# Reading a nanobody interface through its mutations

The starting design was a nanobody (VHH) modelled against an ABM domain-containing protein from Alphaproteobacteria.

Target sequence: MAIMMISDVAGQSVEGYERVLETVQPHYADAQGFLMHSAHATEGGWRIVEVWESREDAGRFFAQHVAPNLPKGIQPKARFESLHTLVRR

Starting nanobody: QVQLQESGGGLVQAGGSLRLSCAASGRTISDFSLGWFRQAPGKEREFVATIFGEKGITYYTDSVKGRFTISRDNAKNTVYLQMNSLKPDDTAVYYCAAFEFNLGEEDFNFAGDYWGQGTQVTVSS

Computed backbone of the complex, before any changes:
Amino acid sequence: MAIMMISDVAGQSVEGYERVLETVQPHYADAQGFLMHSAHATEGGWRIVEVWESREDAGRFFAQHVAPNLPKGIQPKARFESLHTLVRR
Amino acid sequence: QVQLQESGGGLVQAGGSLRLSCAASGRTISDFSLGWFRQAPGKEREFVATIFGEKGITYYTDSVKGRFTISRDNAKNTVYLQMNSLKPDDTAVYYCAAFEFNLGEEDFNFAGDYWGQGTQVTVSS
Repeated sequence: MAIMMISDVAGQSVEGYERVLETVQPHYADAQGFLMHSAHATEGGWRIVEVWESREDAGRFFAQHVAPNLPKGIQPKARFESLHTLVRR
Repeated sequence: QVQLQESGGGLVQAGGSLRLSCAASGRTISDFSLGWFRQAPGKEREFVATIFGEKGITYYTDSVKGRFTISRDNAKNTVYLQMNSLKPDDTAVYYCAAFEFNLGEEDFNFAGDYWGQGTQVTVSS
């Protein structure tokens, strides 16, 4: 059952997000369990919403590719929600 | 706070082997997910290998699978990268990293990362 990961990245800027995405984006095609990545600005920073087949898959990708490329002092906090339904094009 | 110090780099002929070590001090490596990364001149730093969780589950980038082995020794507070069948494309500065990453049932937190200074590996043809 797929899960939604909602990550609030306090203090992140559009430039910081785009720099991380530039580095990480090529790895999504080979990421086990990856389904979707989306993101938008918030008043306090940046919000990431992703869909993965499991929380373990999301955690693995974060440790391998995201954590090493975050701007100094940026500490994402995320929660997981189980998806009842996922419809994709 | 954890300090990481790599060692074991050097010059080696293609087909040769090296073993990198990463000695940790200040905190025990059991508190972290641990990994090796590398950066070749003019390229971005890339993931090589990680050892994750209490059971020591390992992951490798495709180009090193079957040739490199990450391991750890909690008693010595040290992480290793055994590199066999080295190729010129493996030439890079190799970094050890520790990630304070907490994956829970309902959430996760990333509290920070710690990096070594790097050790040069040069593979000649």

Residues are numbered sequentially along each chain, without an antibody numbering scheme. All structures and changes in binding described here are computed predictions, and none was measured.

The binder's CDR3 loop ran alongside a target strand, with E106, F108 and F110 forming backbone-to-backbone hydrogen bonds to target F80, A78 and P76, respectively. Binder F101, F108 and F110 gathered around F62 on a target helix. The target's loop residue P68 lay against binder F99 and framework residues F37 and W115, and its backbone accepted a hydrogen bond from binder R45. Each variant was built from, and compared with, the best design so far, called the working design.

## 1. F99->W/F108->L

Binder F99, resting on target A67 and P68, was enlarged, while F108, against target M5, F62, A78 and F80, lost its ring. The pair was predicted to be harmful and was dropped. No reliable binding pose emerged, so crowding at 99 and poorer packing at 108 were only possibilities.

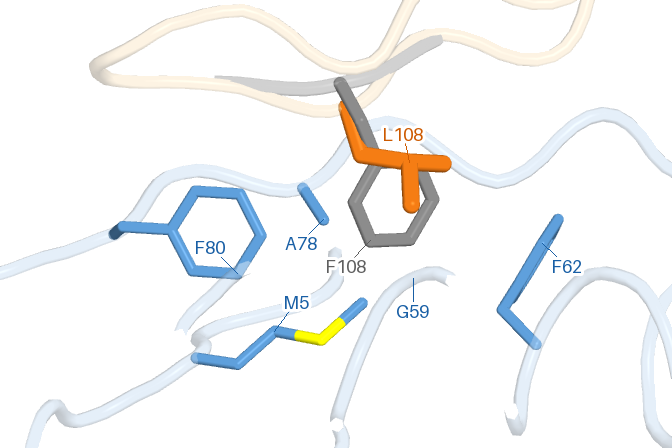
Binder F108->L is shown with the old side chain in gray, the new one in orange, and target M5, F62, A78 and F80 in blue. The close-ups each come from a single predicted structure, whose polar contacts are dashed; the discussion ignores those that don't recur across predictions.

## 2. N109->E/F110->V

Binder N109 only grazed target P76 and K77, whereas F110 nestled among target F62, A67, L70 and P76. Changing them to glutamate and valine was expected to hurt badly. The variant could not be placed with confidence, but valine was plausibly too short to span that nonpolar patch.

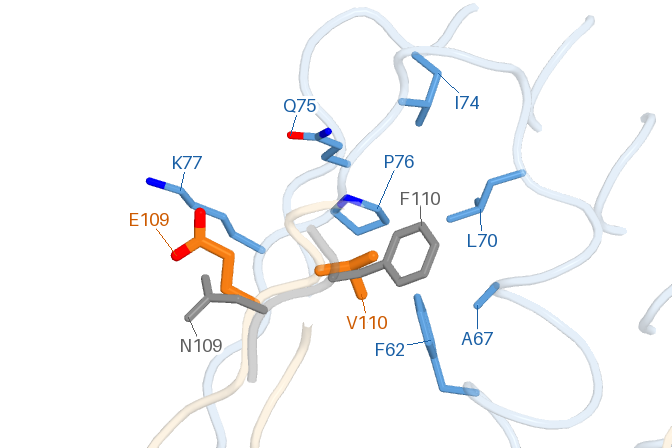
Binder N109->E/F110->V appears with target F62, A67, L70, P76 and K77.

## 3. F99->Y/G104->N

Tyrosine added a hydroxyl to the binder ring lying on target A67 and P68, and asparagine replaced a glycine that skimmed target R55 and F80. This was predicted to be very harmful, and the pose was uncertain. Burying a hydroxyl without a partner, or losing glycine's backbone freedom, could have been responsible.

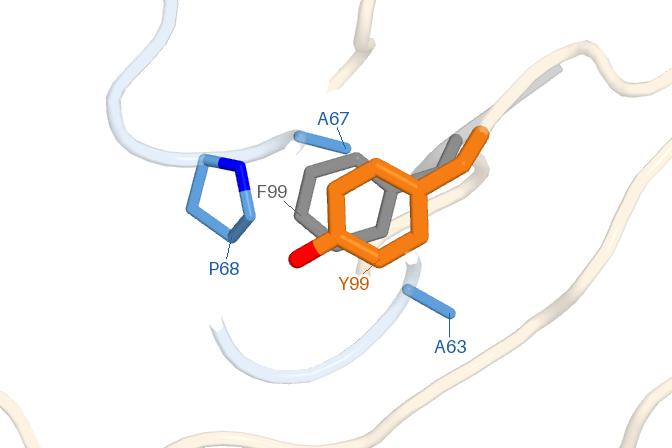
Binder F99->Y is drawn beside target A63, A67 and P68.

## 4. F108->W/F110->W

Binder F108 and F110, which shared target F62 and reached target F80 and L70 respectively, both became tryptophan. The larger rings were expected to hurt greatly. There was no dependable structure to inspect, though extra bulk might have pushed CDR3 away from its backbone partners.

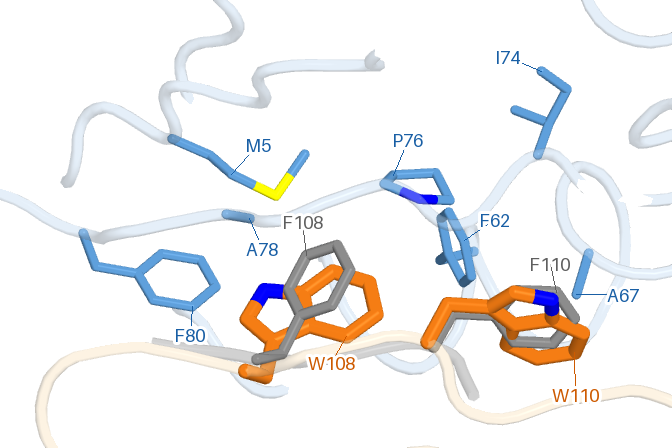
Binder F108->W/F110->W is shown among target M5, F62, A67, P76, A78 and F80.

## 5. F99->W/L103->R

Tryptophan again replaced binder F99 over target A67 and P68, and L103, which leaned on target F80, became arginine. The combination was predicted to be highly harmful and gave no trustworthy pose. Placing a charge at a nonpolar contact may have added to any crowding at 99.

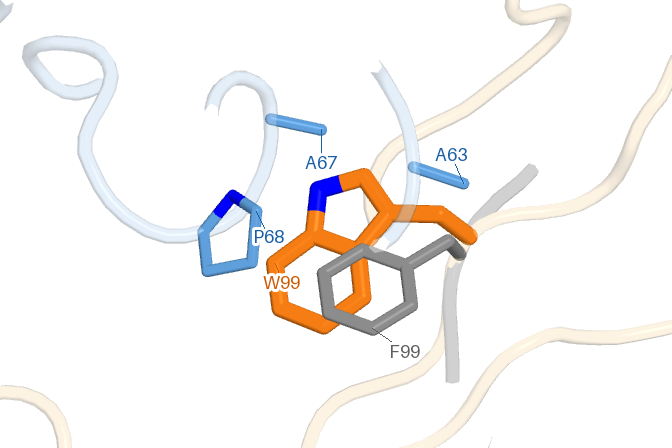
Target A63, A67 and P68 frame binder F99->W.

## 6. F108->L/D113->G

Leucine again replaced binder F108 among target M5, F62, A78 and F80, while D113, only brushing target A67 and P68, became glycine. These mutations were expected to hurt. The binding mode was unresolved, but a second setback involving L108 cast suspicion on that substitution.

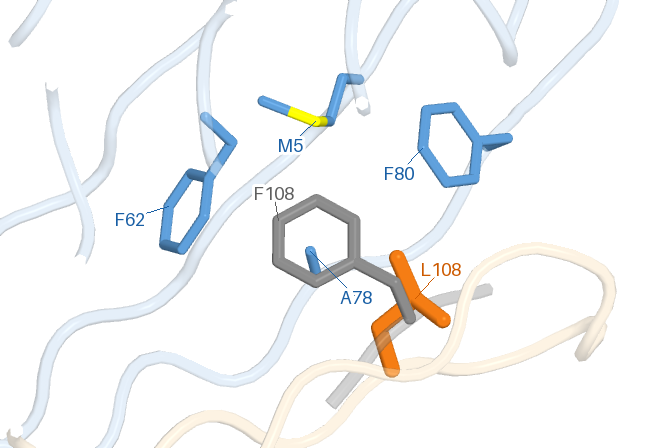
Binder F108->L is seen with target M5, F62, A78 and F80.

## 7. F99->W/F110->V

Binder F99 and F110 both touched target A67, and this variant enlarged the first while shrinking the second. It was predicted to be very harmful, so the starting nanobody remained the working design. No credible pose was found, and added volume at one position apparently did not make up for its loss at the other.

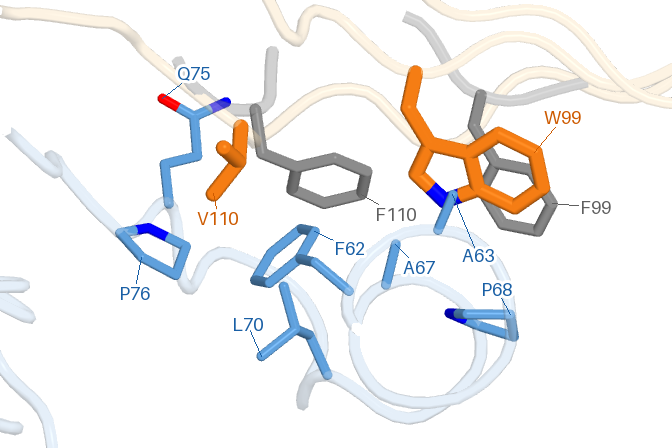
Binder F99->W/F110->V is drawn with target F62, A67, P68, L70 and P76.

## 8. F101->L/A111->R

Binder F101, lying on target G59, F62 and A63, became leucine. A111, whose backbone hydrogen-bonded to target Q75, became arginine. The pair was predicted to be helpful, and both mutations entered the working design.

L101 retained target G59 and F62, R111 kept the backbone bond, and binder F52 now reached target A63. A smaller hydrophobic residue may have let CDR2 settle against the helix, although a contribution from arginine could not be excluded.

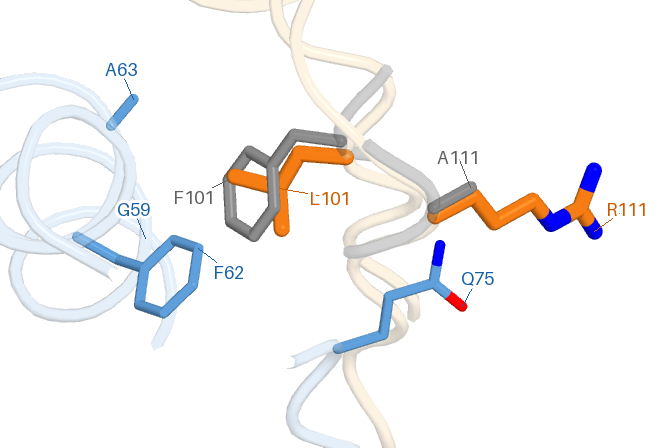
Binder F101->L/A111->R appears beside target G59, F62, A63 and Q75.

## 9. F99->W/D107->Y

Binder F99, still on target A67 and P68, became tryptophan, and D107, at the fringe of target A78, R79 and F80, became tyrosine. The change was expected to hurt severely and was discarded. Its contacts could not be established, but every variant containing W99 had fared poorly, suggesting limited room there.

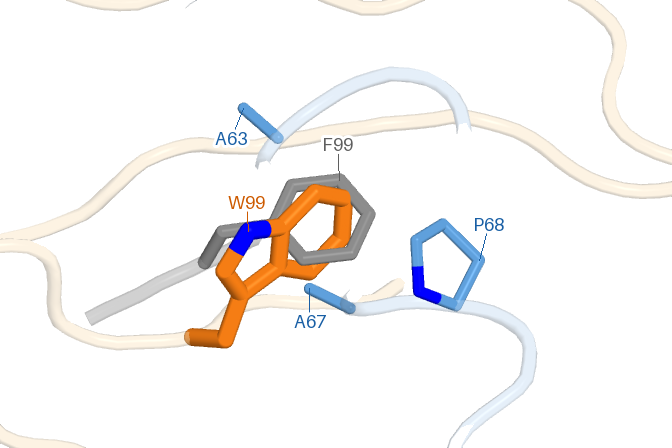
Binder F99->W is pictured with target A63, A67 and P68.

## 10. I57->K/F99->L

Binder I57 in CDR2, which had no lasting target contact, became lysine, and F99, on target A67 and P68, became leucine. Together they were expected to help greatly, and both were carried forward.

L99 sat against target A63 and A67, exchanging the proline contact for one on the helix. K57 made no steady contact either, and binder T50 lost its contact with target Q64. A better fit at 99 was the likelier explanation, though an indirect effect of lysine remained possible.

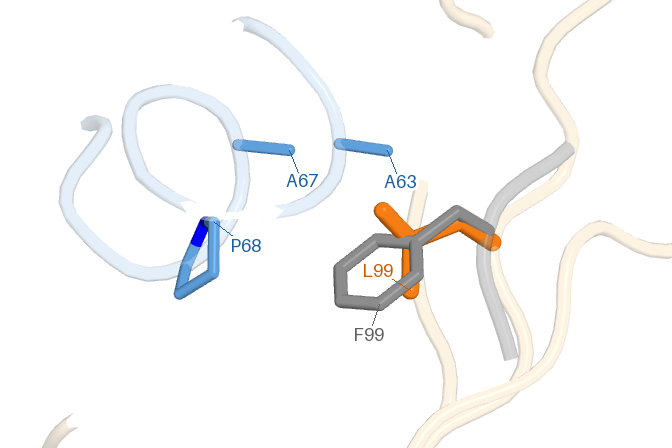
Binder F99->L is shown next to target A63, A67 and P68.

## 11. F108->M/N109->T

Methionine replaced binder F108 amid target M5, F62, A78 and F80, and threonine replaced N109, which lightly touched target P76 and K77. This variant was predicted to be helpful and became the working design.

M108 lay against target F62 and F80 and preserved the backbone bond to target A78. T109 only grazed target P76, while binder L101 gained contact with target A63. Methionine, long and unbranched, may have adapted to this space in a way that leucine could not, but its effect was not separated from threonine's.

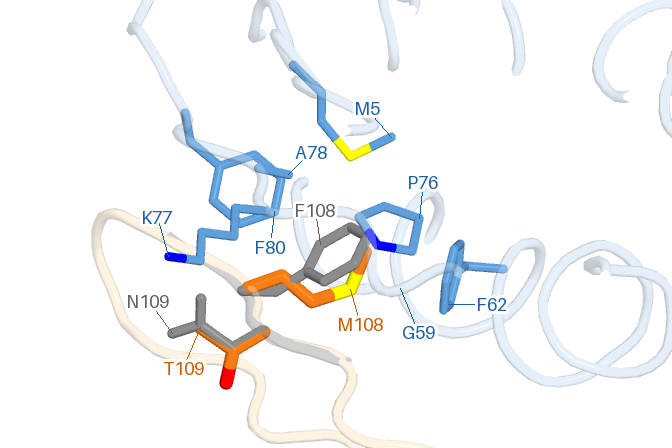
Binder F108->M/N109->T is drawn among target M5, F62, P76, K77, A78 and F80.

## 12. L99->E/E106->L

Binder L99, against target A63 and A67, became glutamate, while E106, backbone-bonded to target F80, became leucine. The exchange was predicted to be very harmful and yielded no convincing pose. A carboxylate is costly to remove from water, and the target's alanine side chains would probably have offered little in return.

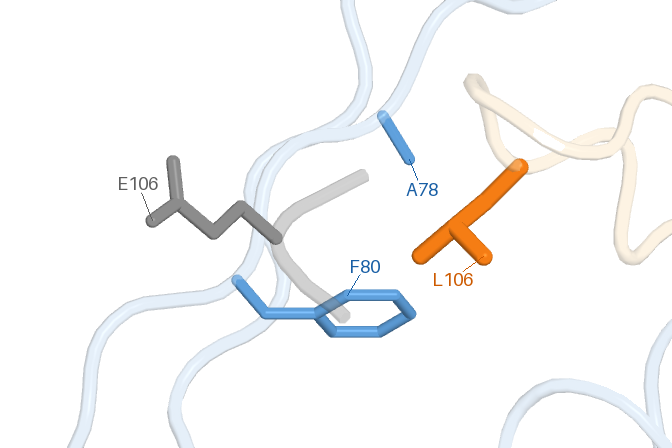
Binder E106->L is shown near target A78 and F80, with the variant overlaid on the earlier design's pose.

## 13. F52->R/F110->L

Binder F52 covered target G59, R60 and A63, and F110 met target F62, A67 and L70. Replacing them with arginine and leucine was expected to hurt substantially. The placement was uncertain, but R52 might have been repelled by target R60, and leucine might have underfilled the site at 110.

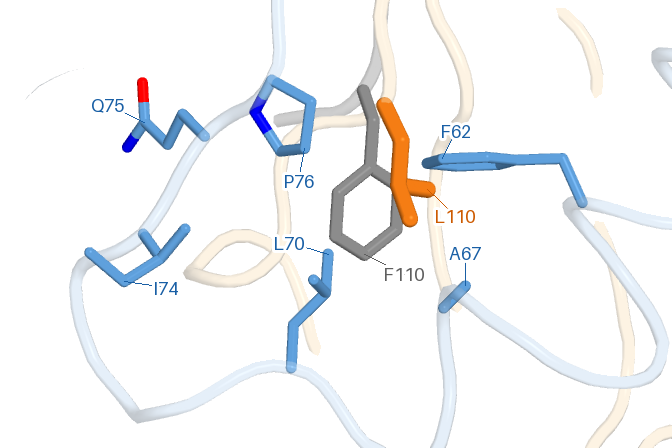
Binder F110->L appears with target F62, A67, L70, I74 and P76.

## 14. L99->H/L103->Y

Histidine replaced binder L99 on target A63 and A67, and tyrosine replaced L103 on target R55, E56 and F80. The result was predicted to be strongly harmful.

Y103 kept its packing on target R55 and F80 and hydrogen-bonded to target R55 and the backbones of R55 and E56. H99 retained only target A67. The new bonds may not have repaid the cost of burying polar groups and losing the contact with target A63.

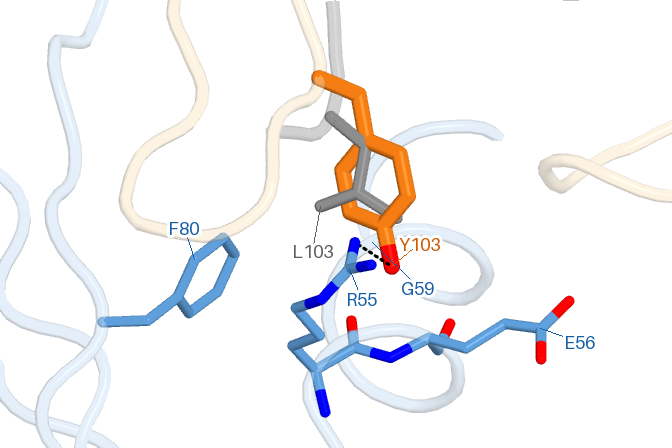
Binder L103->Y is seen beside target R55, E56, G59 and F80.

## 15. L99->F/D113->N

Binder L99, on target A63 and A67, reverted to phenylalanine, and D113, scarcely touching target A67 and P68, became asparagine. The pair was predicted to be harmless, with no clear gain, and was not adopted.

F99 returned to target A67 and P68, N113 hydrogen-bonded to the backbones of target A67 and L70, and binder F47 lost target H65. Unlike aspartate, asparagine can donate hydrogen bonds to backbone carbonyls. That may have offset a poorer fit at 99, or both mutations may have mattered little here.

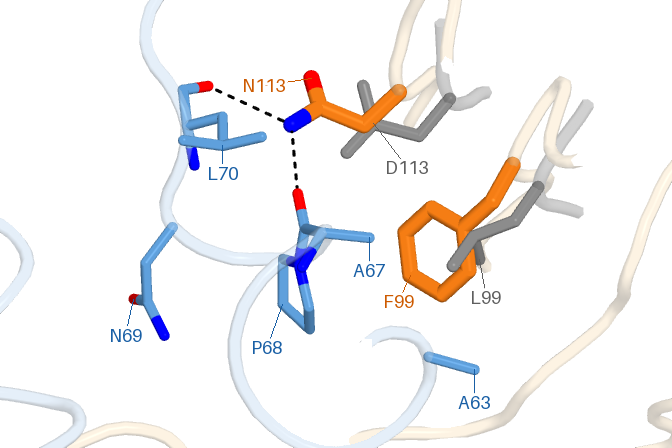
Binder L99->F/D113->N is drawn with target A63, A67, P68, N69 and L70.

## 16. F52->Y/L99->I

Binder F52, on target G59, R60 and A63, gained a hydroxyl, and L99, on target A63 and A67, became its isomer isoleucine. These mutations were expected to hurt.

Y52 had no persistent target contact, and I99 kept only target A63. Binder L101 shifted from target A63 to G59, binder T50 touched target Q64, and binder Y59 hydrogen-bonded to target R60. These adjustments apparently fell short of replacing the lost packing, suggesting that exact shape mattered along the helix.

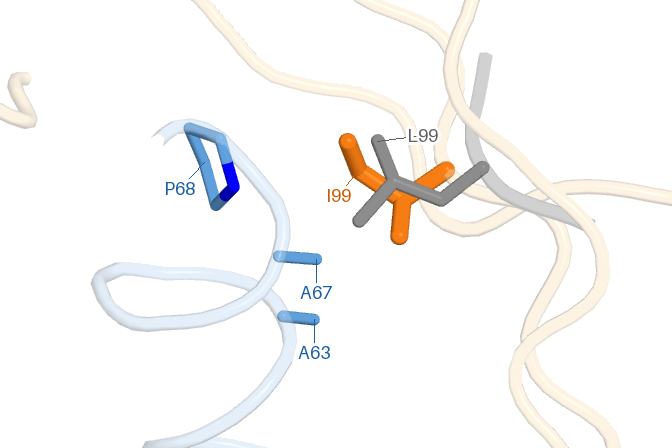
Target A63, A67 and P68 accompany binder L99->I.

## 17. D107->M/M108->S

Binder D107, in marginal contact with target A78, R79 and F80, became methionine, while M108, against target F62 and F80, became serine. This was predicted to be very harmful. No reliable pose was available, but serine probably left the target's rings uncovered. Side chains alternate direction along an extended strand, so M107 was unlikely to stand in.

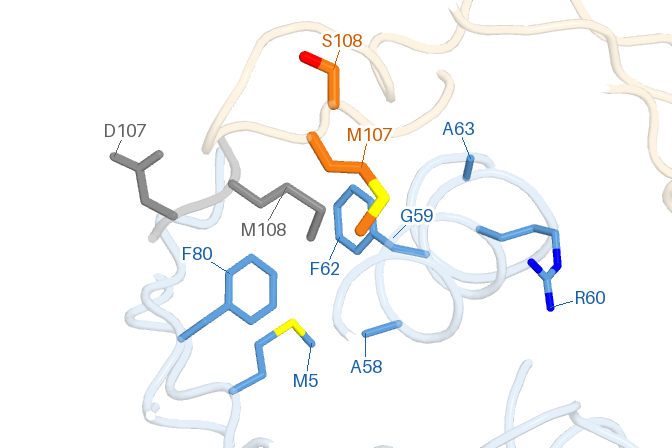
Binder D107->M/M108->S is superimposed on the earlier design's pose, near target M5, G59, F62, A63 and F80.

## 18. L103->K/E106->W

Lysine replaced binder L103 on target R55, E56 and F80, and tryptophan replaced E106, the backbone partner of target F80. The pair was expected to hurt considerably and was set aside.

W106 kept the backbone bond, but K103 merely brushed target R55. Although binder F52 gained target E56, binder L99 lost target A67, L101 lost target A63, and G104 lost its backbone bond to target R55. Repulsion between the lysine and that arginine may have unsettled the loop.

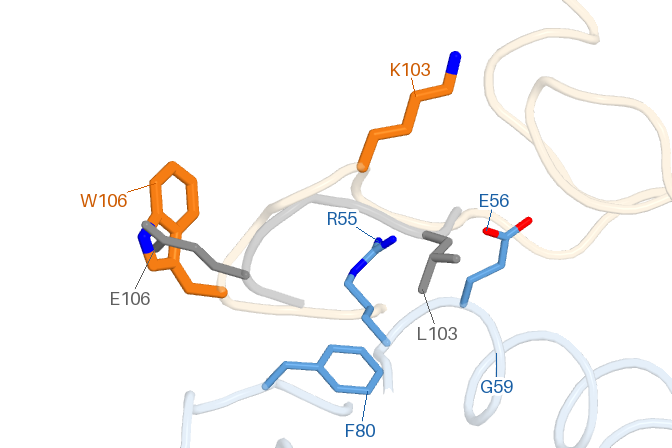
Binder L103->K/E106->W is shown with target R55, E56, G59 and F80.

## What this target wants from a binder

The best design was variant 11, which carried I57->K/F99->L/F101->L/F108->M/N109->T/A111->R and was predicted to bind far better than the starting nanobody.

Final nanobody: QVQLQESGGGLVQAGGSLRLSCAASGRTISDFSLGWFRQAPGKEREFVATIFGEKGKTYYTDSVKGRFTISRDNAKNTVYLQMNSLKPDDTAVYYCAALELNLGEEDMTFRGDYWGQGTQVTVSS

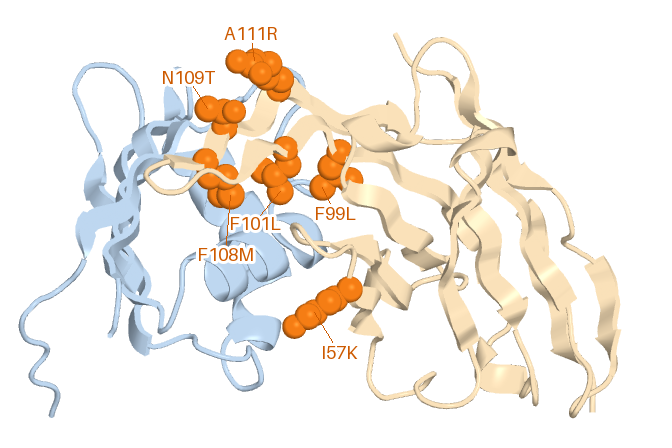
The whole final complex shows the target in pale blue and the binder in pale orange, with side chains that differ from the start as orange spheres.

Because mutations always came in pairs, preferences at single positions remain inferences. The predictions favored a CDR3 whose backbone at 106 and 108 paired with target F80 and A78, with hydrophobic side chains covering the neighboring helix. That meant leucine at binder 99 and 101 around target F62, A63 and A67, methionine at 108 against target F62 and F80, and phenylalanine at 110 against target F62, A67 and L70.

They also favored keeping binder F52 on the helix and L103 by target R55 and F80. In the final model, binder E54 and E105 formed salt bridges with target R55, while framework F37, R45 and W115 held target P68.

The predictions argued against tryptophan or polar residues at binder 99, leucine, serine or tryptophan at 108, and smaller or larger replacements for F110. Positive charge was accommodated at binder 57 and 111 but appeared unwelcome at 52 and 103, beside the target's arginines. Overall, they favored well-fitted nonpolar side chains over added bulk.